# Minibinder design against MraZ

The target is the transcriptional regulator MraZ from Candidatus Taylorbacteria.

Target sequence: MLIGEHAHTFDEKSRISLPAKFRKEIGSTVVIAPGIDGCLFVFTTKSWKEFTDRLSRPDSSSVLQADNRNFNRLIIGRAVETSIDSIGRVLIPDHLRAHAGLKTEAIIIGVINRVEIWDATRWKHYRTSFEKKTDVMAEKLNSAGIF

Starting binder: GREEKEAELRELAKKAAYVVAYIDQLMEETAELAKKTSNGGLKIFYKGEYEIYKKAKKEFLEEVREKREEIASRDN

Co-folded model of the target and the binder:
């Protein structure tokens, strides 16, 4: 299960390090795709297959089939399969950096079955909302007798 | 001793609360997006992600329960 956040910077060649903890689960090859909400998705080979298999399910209506084709073009068609280098860096192509509005500073987060790369400013706003929920949940767990 | 056991349980509760809150936020946002979107590809995506997060939360809470029982079962 991929969880946690790490602050990293892009180098002059548009490479960014993946955290060592995530690399243990990810392996040597990733698929980088345009993420929803203006981030990048970083999939393992396994999670990429699971993602694309879900989009190919035959039980969609004919209207949803047209939407699926458009979604597939915008996400899958712009995805890049790439290797993680010997020191744990990945190259982010220009079109993916542009999609995510990535400047020099980024936050790399684990989202259960994938990694996401966010512009640092965009992520800071999101994280503030999340920390408020953490306090409420601790009280609920105590009340429920889990602790 | 008892003080160390209580400190371990507090740290476990803190870590568990962070993880559960994170997963709950993912589930809530994903469920709302699945409801709001008219795009079939996005709807399929969000529904799939919701089920992945739900399963991960269930498995994590079981791990927390097992860890709590392990700490509690130590003799002082």

Every structure and binding outcome described here is computed, and none is measured.

## 1. Ala56Ile

Ala56Ile is expected to make a weaker binder, so the starting design stays. In the binder's second helix, Ala56 just grazes the target's Met1 and Ile112. With isoleucine, the binder has no reliable placement, which suggests that a rigid, branched side chain fits poorly here.

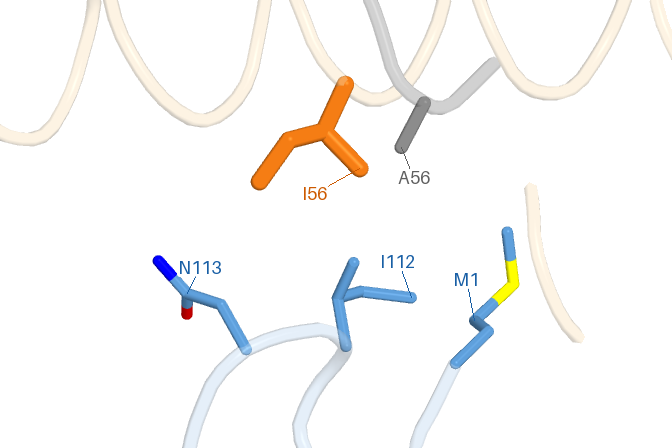
Ala56Ile beside target Met1, Ile112 and Asn113, with the old side chain gray, the new one orange and target residues blue. Only one of the repeated predictions is pictured each time, with dashes for its possible hydrogen bonds; the text goes by what most predictions agree on, which may be fewer bonds.

## 2. Leu42Met and Ala56Leu

With Leu42Met and Ala56Leu, the candidate is expected to bind more weakly than the start and is dropped. Binder Leu42, early in the second helix, rests against target Ile36 and Phe71. The candidate cannot be positioned with confidence. Branching at position 56 is again a suspect, but methionine may contribute.

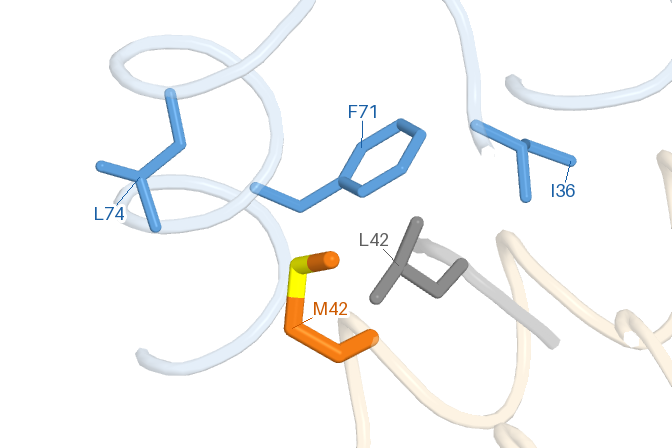
Leu42Met with target Ile36, Phe71 and Leu74.

## 3. Leu26Ile and Glu29Gln

Leu26Ile and Glu29Gln leave expected binding about the same, and neither is kept. In the binder's first helix, Ile26 preserves leucine's contact with target Val111 and adds Ile112, while Gln29 gives up glutamate's contact with target Tyr126. Binder Ile52 also leaves target Asn113. The gains and losses may cancel.

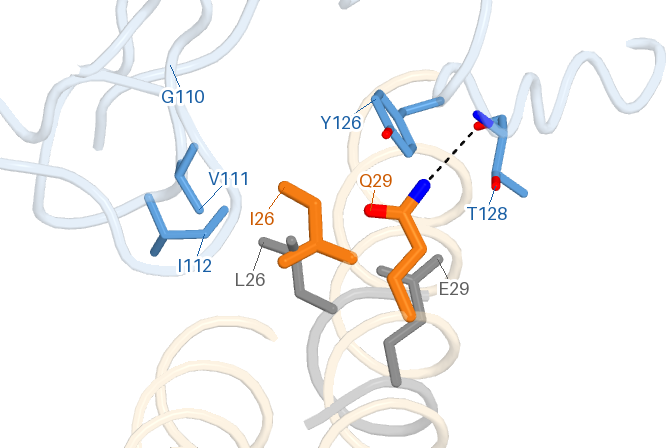
Leu26Ile and Glu29Gln with target Val111, Ile112 and Tyr126.

## 4. Leu42Phe, Phe45Leu and Ala56Arg

A weaker binder is expected from Leu42Phe, Phe45Leu and Ala56Arg, so the start remains the best design so far. Binder Phe42 extends its packing to target Ile75, and Arg56 lies against target Met1 and Ile112, so a long side chain can fit there. However, Leu45 keeps only target Phe41 and Phe51, losing Ile36, and binder Glu49 loses its salt bridge to target Arg54. These losses may outweigh the new packing.

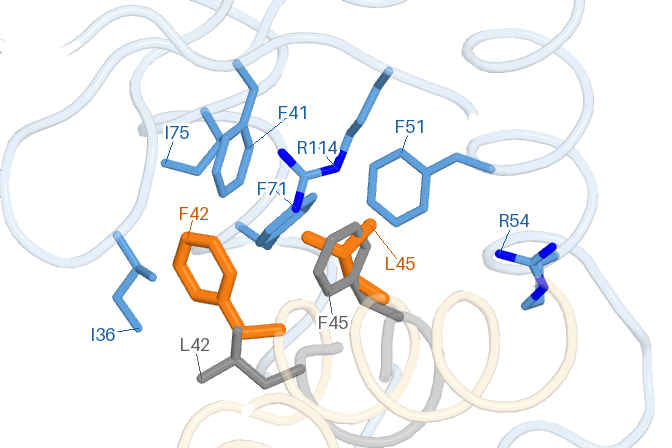
Phe45Leu and Leu42Phe with target Ile36, Phe41, Phe51, Phe71 and Ile75.

## 5. Ala17Leu and Tyr53Ile

The candidate carrying Ala17Leu and Tyr53Ile is expected to bind about as well as the start and is not adopted. Binder position 17 loses target Ala138. Binder Ile53 still meets target Ile112, but lacks tyrosine's Val111 contact and hydrogen bond to Arg114. New contacts from binder Tyr22 to target Gly4 and from binder Ile23 to target Met1 may compensate.

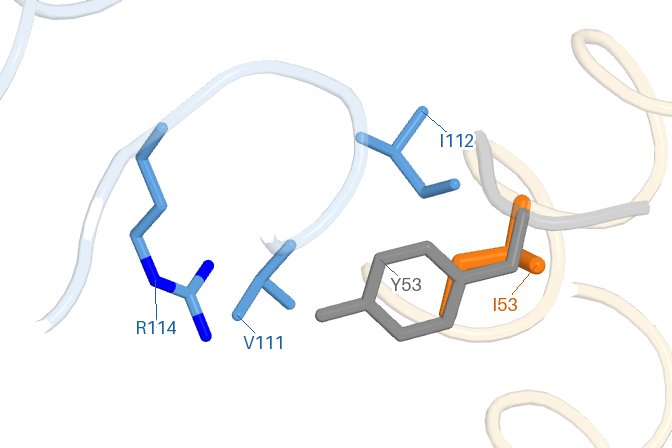
Tyr53Ile with target Val111, Ile112 and Arg114.

## 6. Glu49Asp

Glu49Asp is expected to give a stronger binder and becomes the best design so far. In the binder's second helix, aspartate keeps glutamate's salt bridges to target Arg54 and Arg114. Binder Tyr22 gains a hydrogen bond to the backbone of target Gly4, and binder Ile23 reaches target Met1, although binder Tyr53 loses its bond to Arg114. The shorter acid may hold the same charges together with less flexibility.

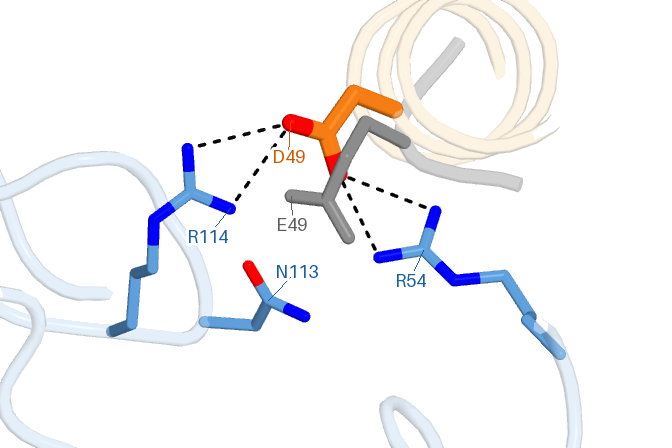
Glu49Asp with target Arg54, Asn113 and Arg114.

## 7. Ile23Leu and Asp49Ser

Ile23Leu with Asp49Ser is expected to be a much weaker binder, and both replacements are discarded. Binder Ile23 sits against target Met1 and Ile112, while Asp49 pairs with the target's arginines. No dependable complex emerges for the candidate. Losing the negative charge is a plausible cause, though leucine's different shape could also matter.

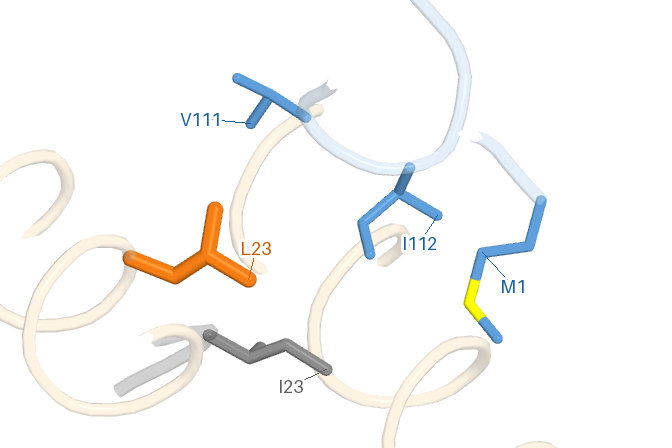
Ile23Leu with target Met1, Val111 and Ile112.

## 8. Ala13Arg and Leu42Ile

Together, Ala13Arg and Leu42Ile are expected to strengthen binding, and both are carried forward. In the binder's first helix, Arg13 retains alanine's contact with target Phe147 and reaches far enough to hydrogen-bond to Asn142. Binder Ile42 meets target Ile36 and Phe71, as leucine does. The new polar contact may help, but neither replacement is tested alone.

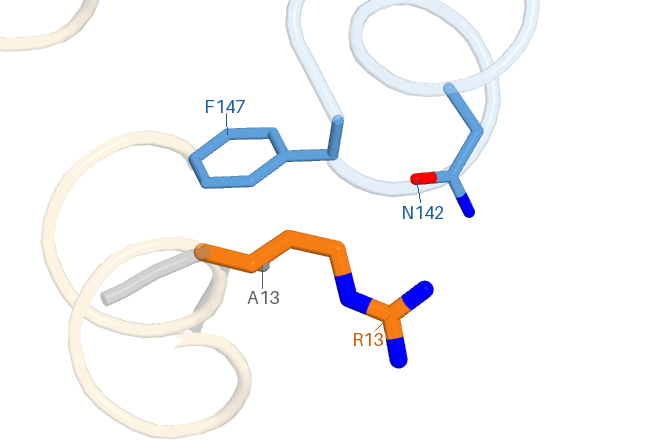
Ala13Arg with target Asn142 and Phe147.

## 9. Tyr22Thr, Gln25Val and Phe45Met

Combining Tyr22Thr, Gln25Val and Phe45Met is expected to yield a weaker binder, so candidate 8 stays. Binder Tyr22 hydrogen-bonds to the backbone of target Gly4 and Gly110, whereas the short threonine only touches Ile3. Binder Met45 loses phenylalanine's contacts with target Phe71 and Arg114. Closer packing of binder Val25 against target Phe130 and Lys133 apparently cannot make up for removing the rings.

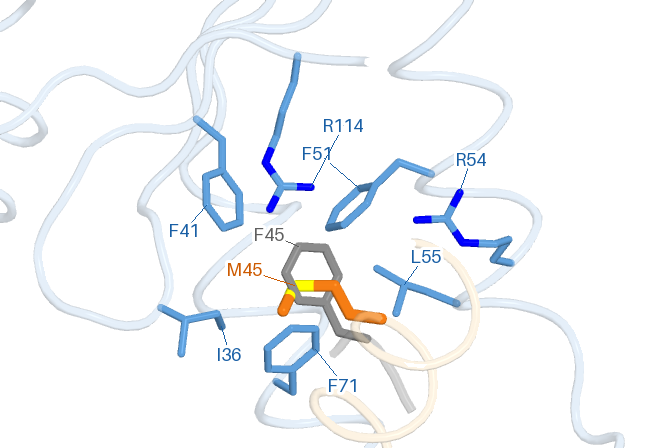
Phe45Met with target Ile36, Phe41, Phe51, Phe71 and Arg114.

## 10. Asp49Gly

Asp49Gly alone is expected to weaken binding and is not kept. Glycine cannot form the salt bridges to target Arg54 and Arg114, and binder Glu28 also loses its pairing with target Lys133. This supports an acid at binder position 49, although glycine may also loosen the helix.

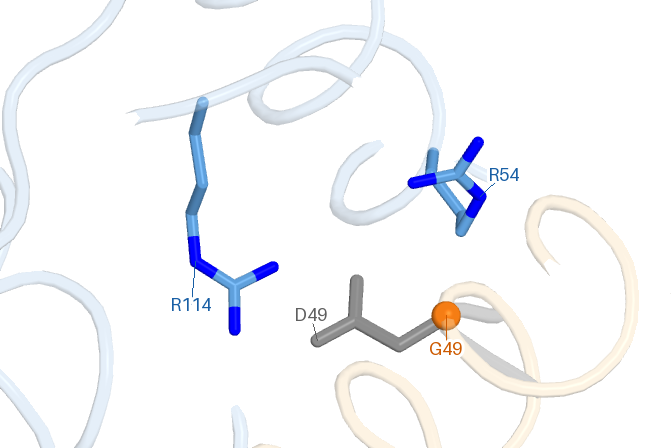
Asp49Gly with target Arg54 and Arg114.

## 11. Tyr22Val, Gln25Ile and Gly48His

Tyr22Val, Gln25Ile and Gly48His produce what is expected to be a weaker binder than candidate 8, which stays. Binder Ile25 gains packing against target Phe130, Lys133 and Thr134, and binder His48 against target Glu50, Phe51 and Arg54. Yet Val22 lacks tyrosine's hydrogen bonds to the target backbone, and binder Asp49 parts from Arg54. Extra packing seems a poor trade for these polar contacts.

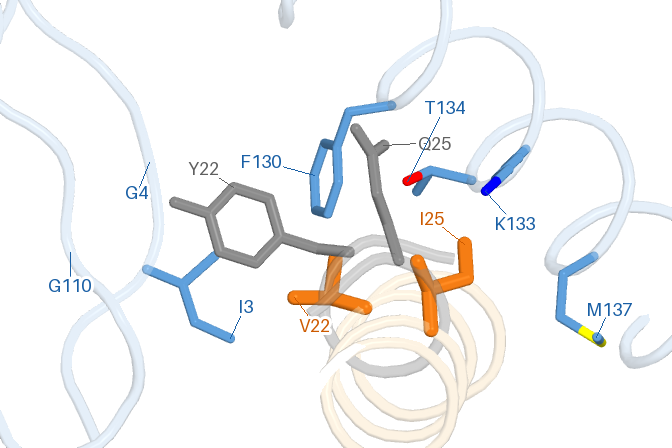
Tyr22Val and Gln25Ile with target Ile3, Gly4, Gly110, Phe130 and Lys133.

## 12. Gln25Leu and Phe45Met

Expected binding is weaker with Gln25Leu and Phe45Met, and both are dropped. Binder Leu25 settles against target Tyr126, which glutamine only brushes. Binder Met45 keeps phenylalanine's hydrophobic partners but loses target Arg114, and binder Ala21 leaves target Met137. A flat ring may suit this aromatic patch better than a flexible chain, though the replacements are not separated.

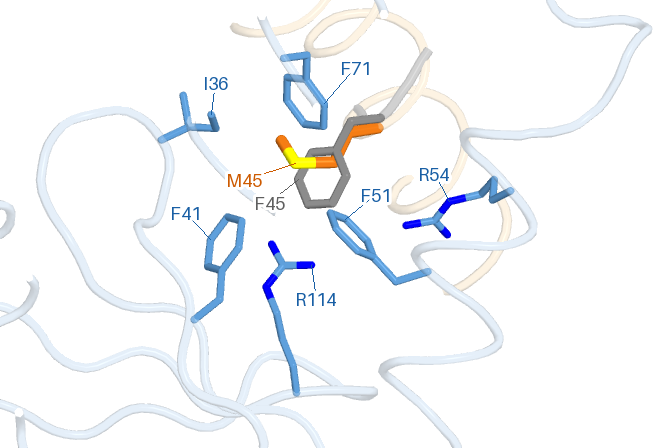
Phe45Met with target Ile36, Phe41, Phe51, Phe71 and Arg114.

## 13. Gly41Trp and Arg68Met

With Gly41Trp and Arg68Met, a stronger binder is expected, and this becomes the best design so far. Near the start of the binder's second helix, Gly41 makes only slight contact. Tryptophan covers target Leu55, Asp67, Asn68 and Phe71 and hydrogen-bonds to Asn68. Binder Met68 gives up arginine's hold on target Ile146.

The binder also shifts, losing first-helix contacts with target Phe147 while its Glu32 pairs with target Lys133. The gain could come from the indole ring, the new position or both.

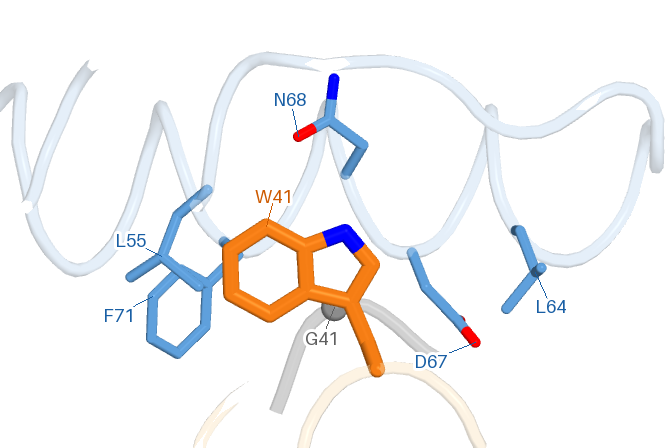
Gly41Trp with target Leu55, Asp67, Asn68 and Phe71.

## 14. Tyr22Lys and Ala56Leu

Tyr22Lys and Ala56Leu are expected to make a far weaker binder, leaving candidate 13 in place. The candidate has no trustworthy bound arrangement. Lysine removes the binder ring that sits against target Ile3 and bonds to the Gly4 and Gly110 backbone, while leucine again adds branching near target Met1 and Ile112. Either could be responsible.

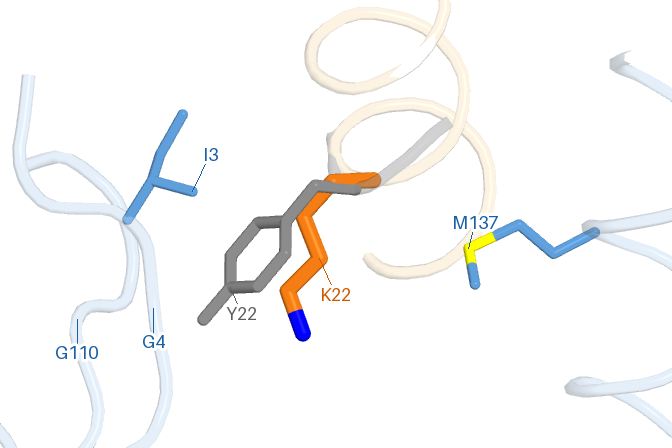
Tyr22Lys, overlaid on the earlier design's pose, with target Ile3, Gly4 and Gly110.

## 15. Leu26Gly, Asn39Thr and Trp41Phe

The combination of Leu26Gly, Asn39Thr and Trp41Phe is expected to be a weaker binder and is set aside. Binder Gly26 loses leucine's packing against target Val111 and Ile112. Binder Phe41 keeps target Asp67 and Phe71, but loses Leu55 and the hydrogen bond to Asn68. In the binder's loop, Thr39 skims Asp67 just as asparagine does. Reduced packing on both helices is a likely explanation.

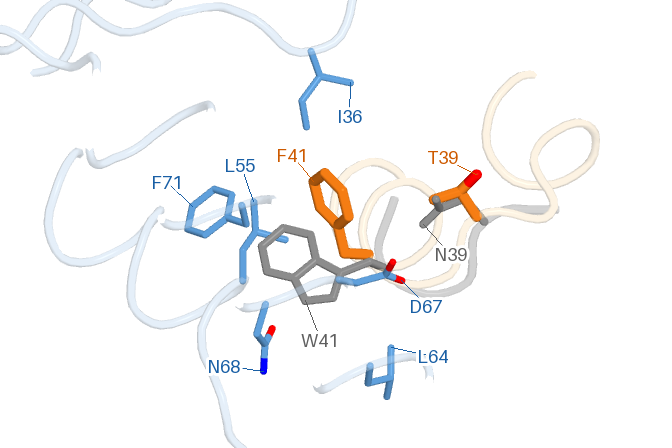
Trp41Phe and Asn39Thr with target Leu55, Asp67, Asn68 and Phe71.

## 16. Arg13Val, Ala21Val and Gly48Trp

Arg13Val, Ala21Val and Gly48Trp bring no clear change in expected binding, so candidate 13 stays. Binder Arg13 now hardly reaches the target, so valine has little to lose. Binder Val21 keeps alanine's partners, target Met137 and Leu141. Binder Trp48 lies against target Arg54 and Leu55, but glycine's backbone hydrogen bond and the Asp49 salt bridge to Arg54 disappear, perhaps offsetting that packing.

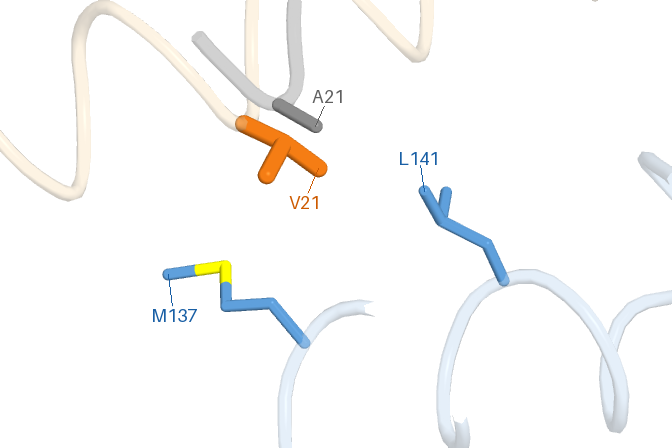
Ala21Val with target Met137 and Leu141.

## 17. Gly40Val

Gly40Val is expected to be a weaker binder and is not retained. At the start of the binder's second helix, valine presses against target Leu64, which glycine scarcely meets. The binder shifts, and its Glu32 loses the salt bridge to target Lys133. Valine may strain the helix start, since the added contact brings no net benefit.

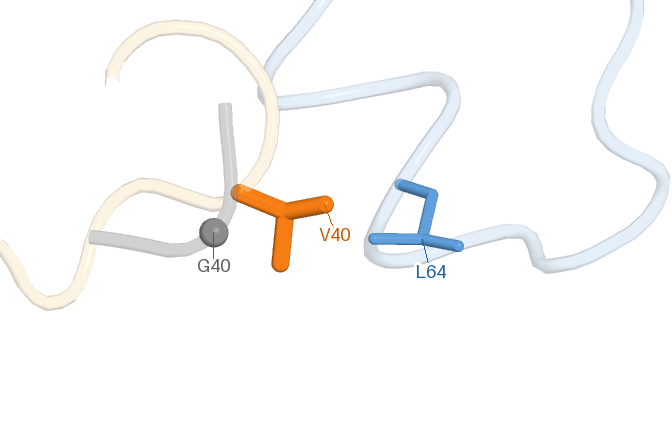
Gly40Val with target Leu64.

## 18. Tyr18Asp, Phe45Leu and Ala56Ile

A much weaker binder is expected from Tyr18Asp, Phe45Leu and Ala56Ile, and none is kept. Binder Tyr18 only grazes target Ile3, whereas Phe45 nestles among target Ile36, Phe41, Phe51 and Leu55. The candidate's placement is too uncertain to read contacts from. Ala56Ile is unfavorable alone in candidate 1, and the other replacements may compound its effect.

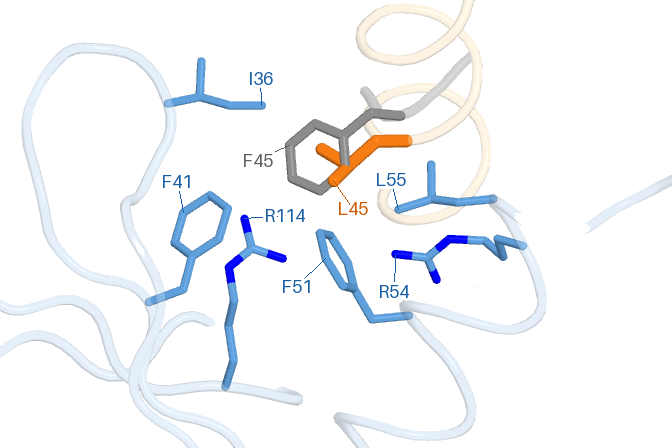
Phe45Leu with target Ile36, Phe41, Phe51 and Leu55.

## 19. Glu28Arg, Trp41Ala and Ile42Gly

Glu28Arg, Trp41Ala and Ile42Gly are expected to give a stronger binder, and all are kept. Binder position 28 trades a salt bridge with target Lys140 for contact with the like-charged Lys132. Binder Ala41 retains target Asp67 and Phe71 but loses Leu55 and Asn68, and position 42 has no lasting contact before or after.

These local changes do not explain the gain. The binder shifts, however, bringing its Leu12 against target Phe147 and its Lys15 against Ala144 and Phe147, which may outweigh the losses.

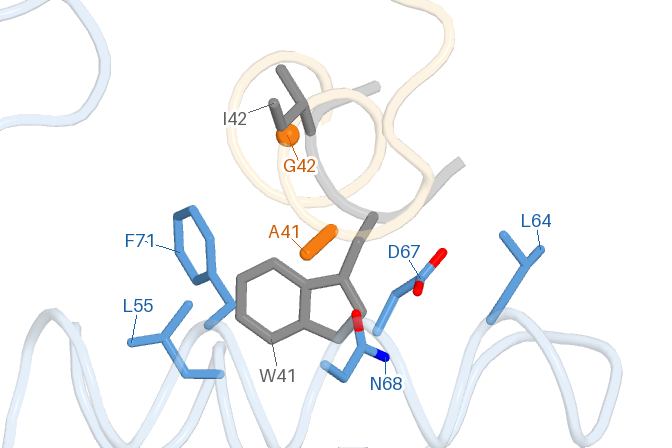
Trp41Ala and Ile42Gly with target Leu55, Asp67, Asn68 and Phe71.

## The resulting design

Candidate 19 is the best overall. It has a confidently modelled interface and is expected to be a far stronger binder than the start, from which it differs by Ala13Arg, Glu28Arg, Gly41Ala, Leu42Gly, Glu49Asp and Arg68Met.

Final binder: GREEKEAELRELRKKAAYVVAYIDQLMRETAELAKKTSNGAGKIFYKGDYEIYKKAKKEFLEEVREKMEEIASRDN

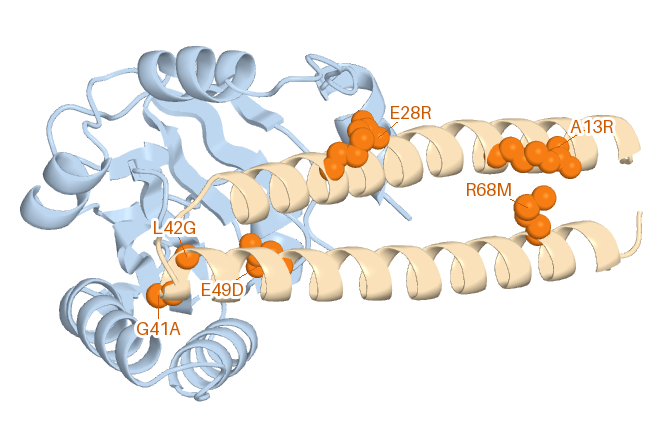
The whole final complex, with the target pale blue, the binder pale orange and side chains that differ from the start as orange spheres.

## What MraZ wants from a binder

The predictions favor a short acid at binder position 49, between target Arg54 and Arg114. This is the best-isolated preference, with aspartate ahead of both glutamate and glycine.

They also favor phenylalanine at binder position 45, against target Ile36, Phe41 and Phe51, and tyrosine at 22, against target Ile3 and the Gly110 backbone. Every candidate replacing either ring is predicted to be weaker, though always with other replacements present.

Hydrophobic binder residues complete the modelled interface. Ile23, Leu26 and Tyr53 gather around target Ile112, while Leu12, Val19 and Phe60 meet target Phe147. Position 41 is less prescriptive, as both tryptophan and alanine appear in improved candidates, each with a shift in the binder's position.

The predictions favor keeping Ala56 and Gly40. The replacements to avoid are branched side chains at those positions, loss of the acid at 49, and added bulk that comes at the cost of the anchoring rings or salt bridges.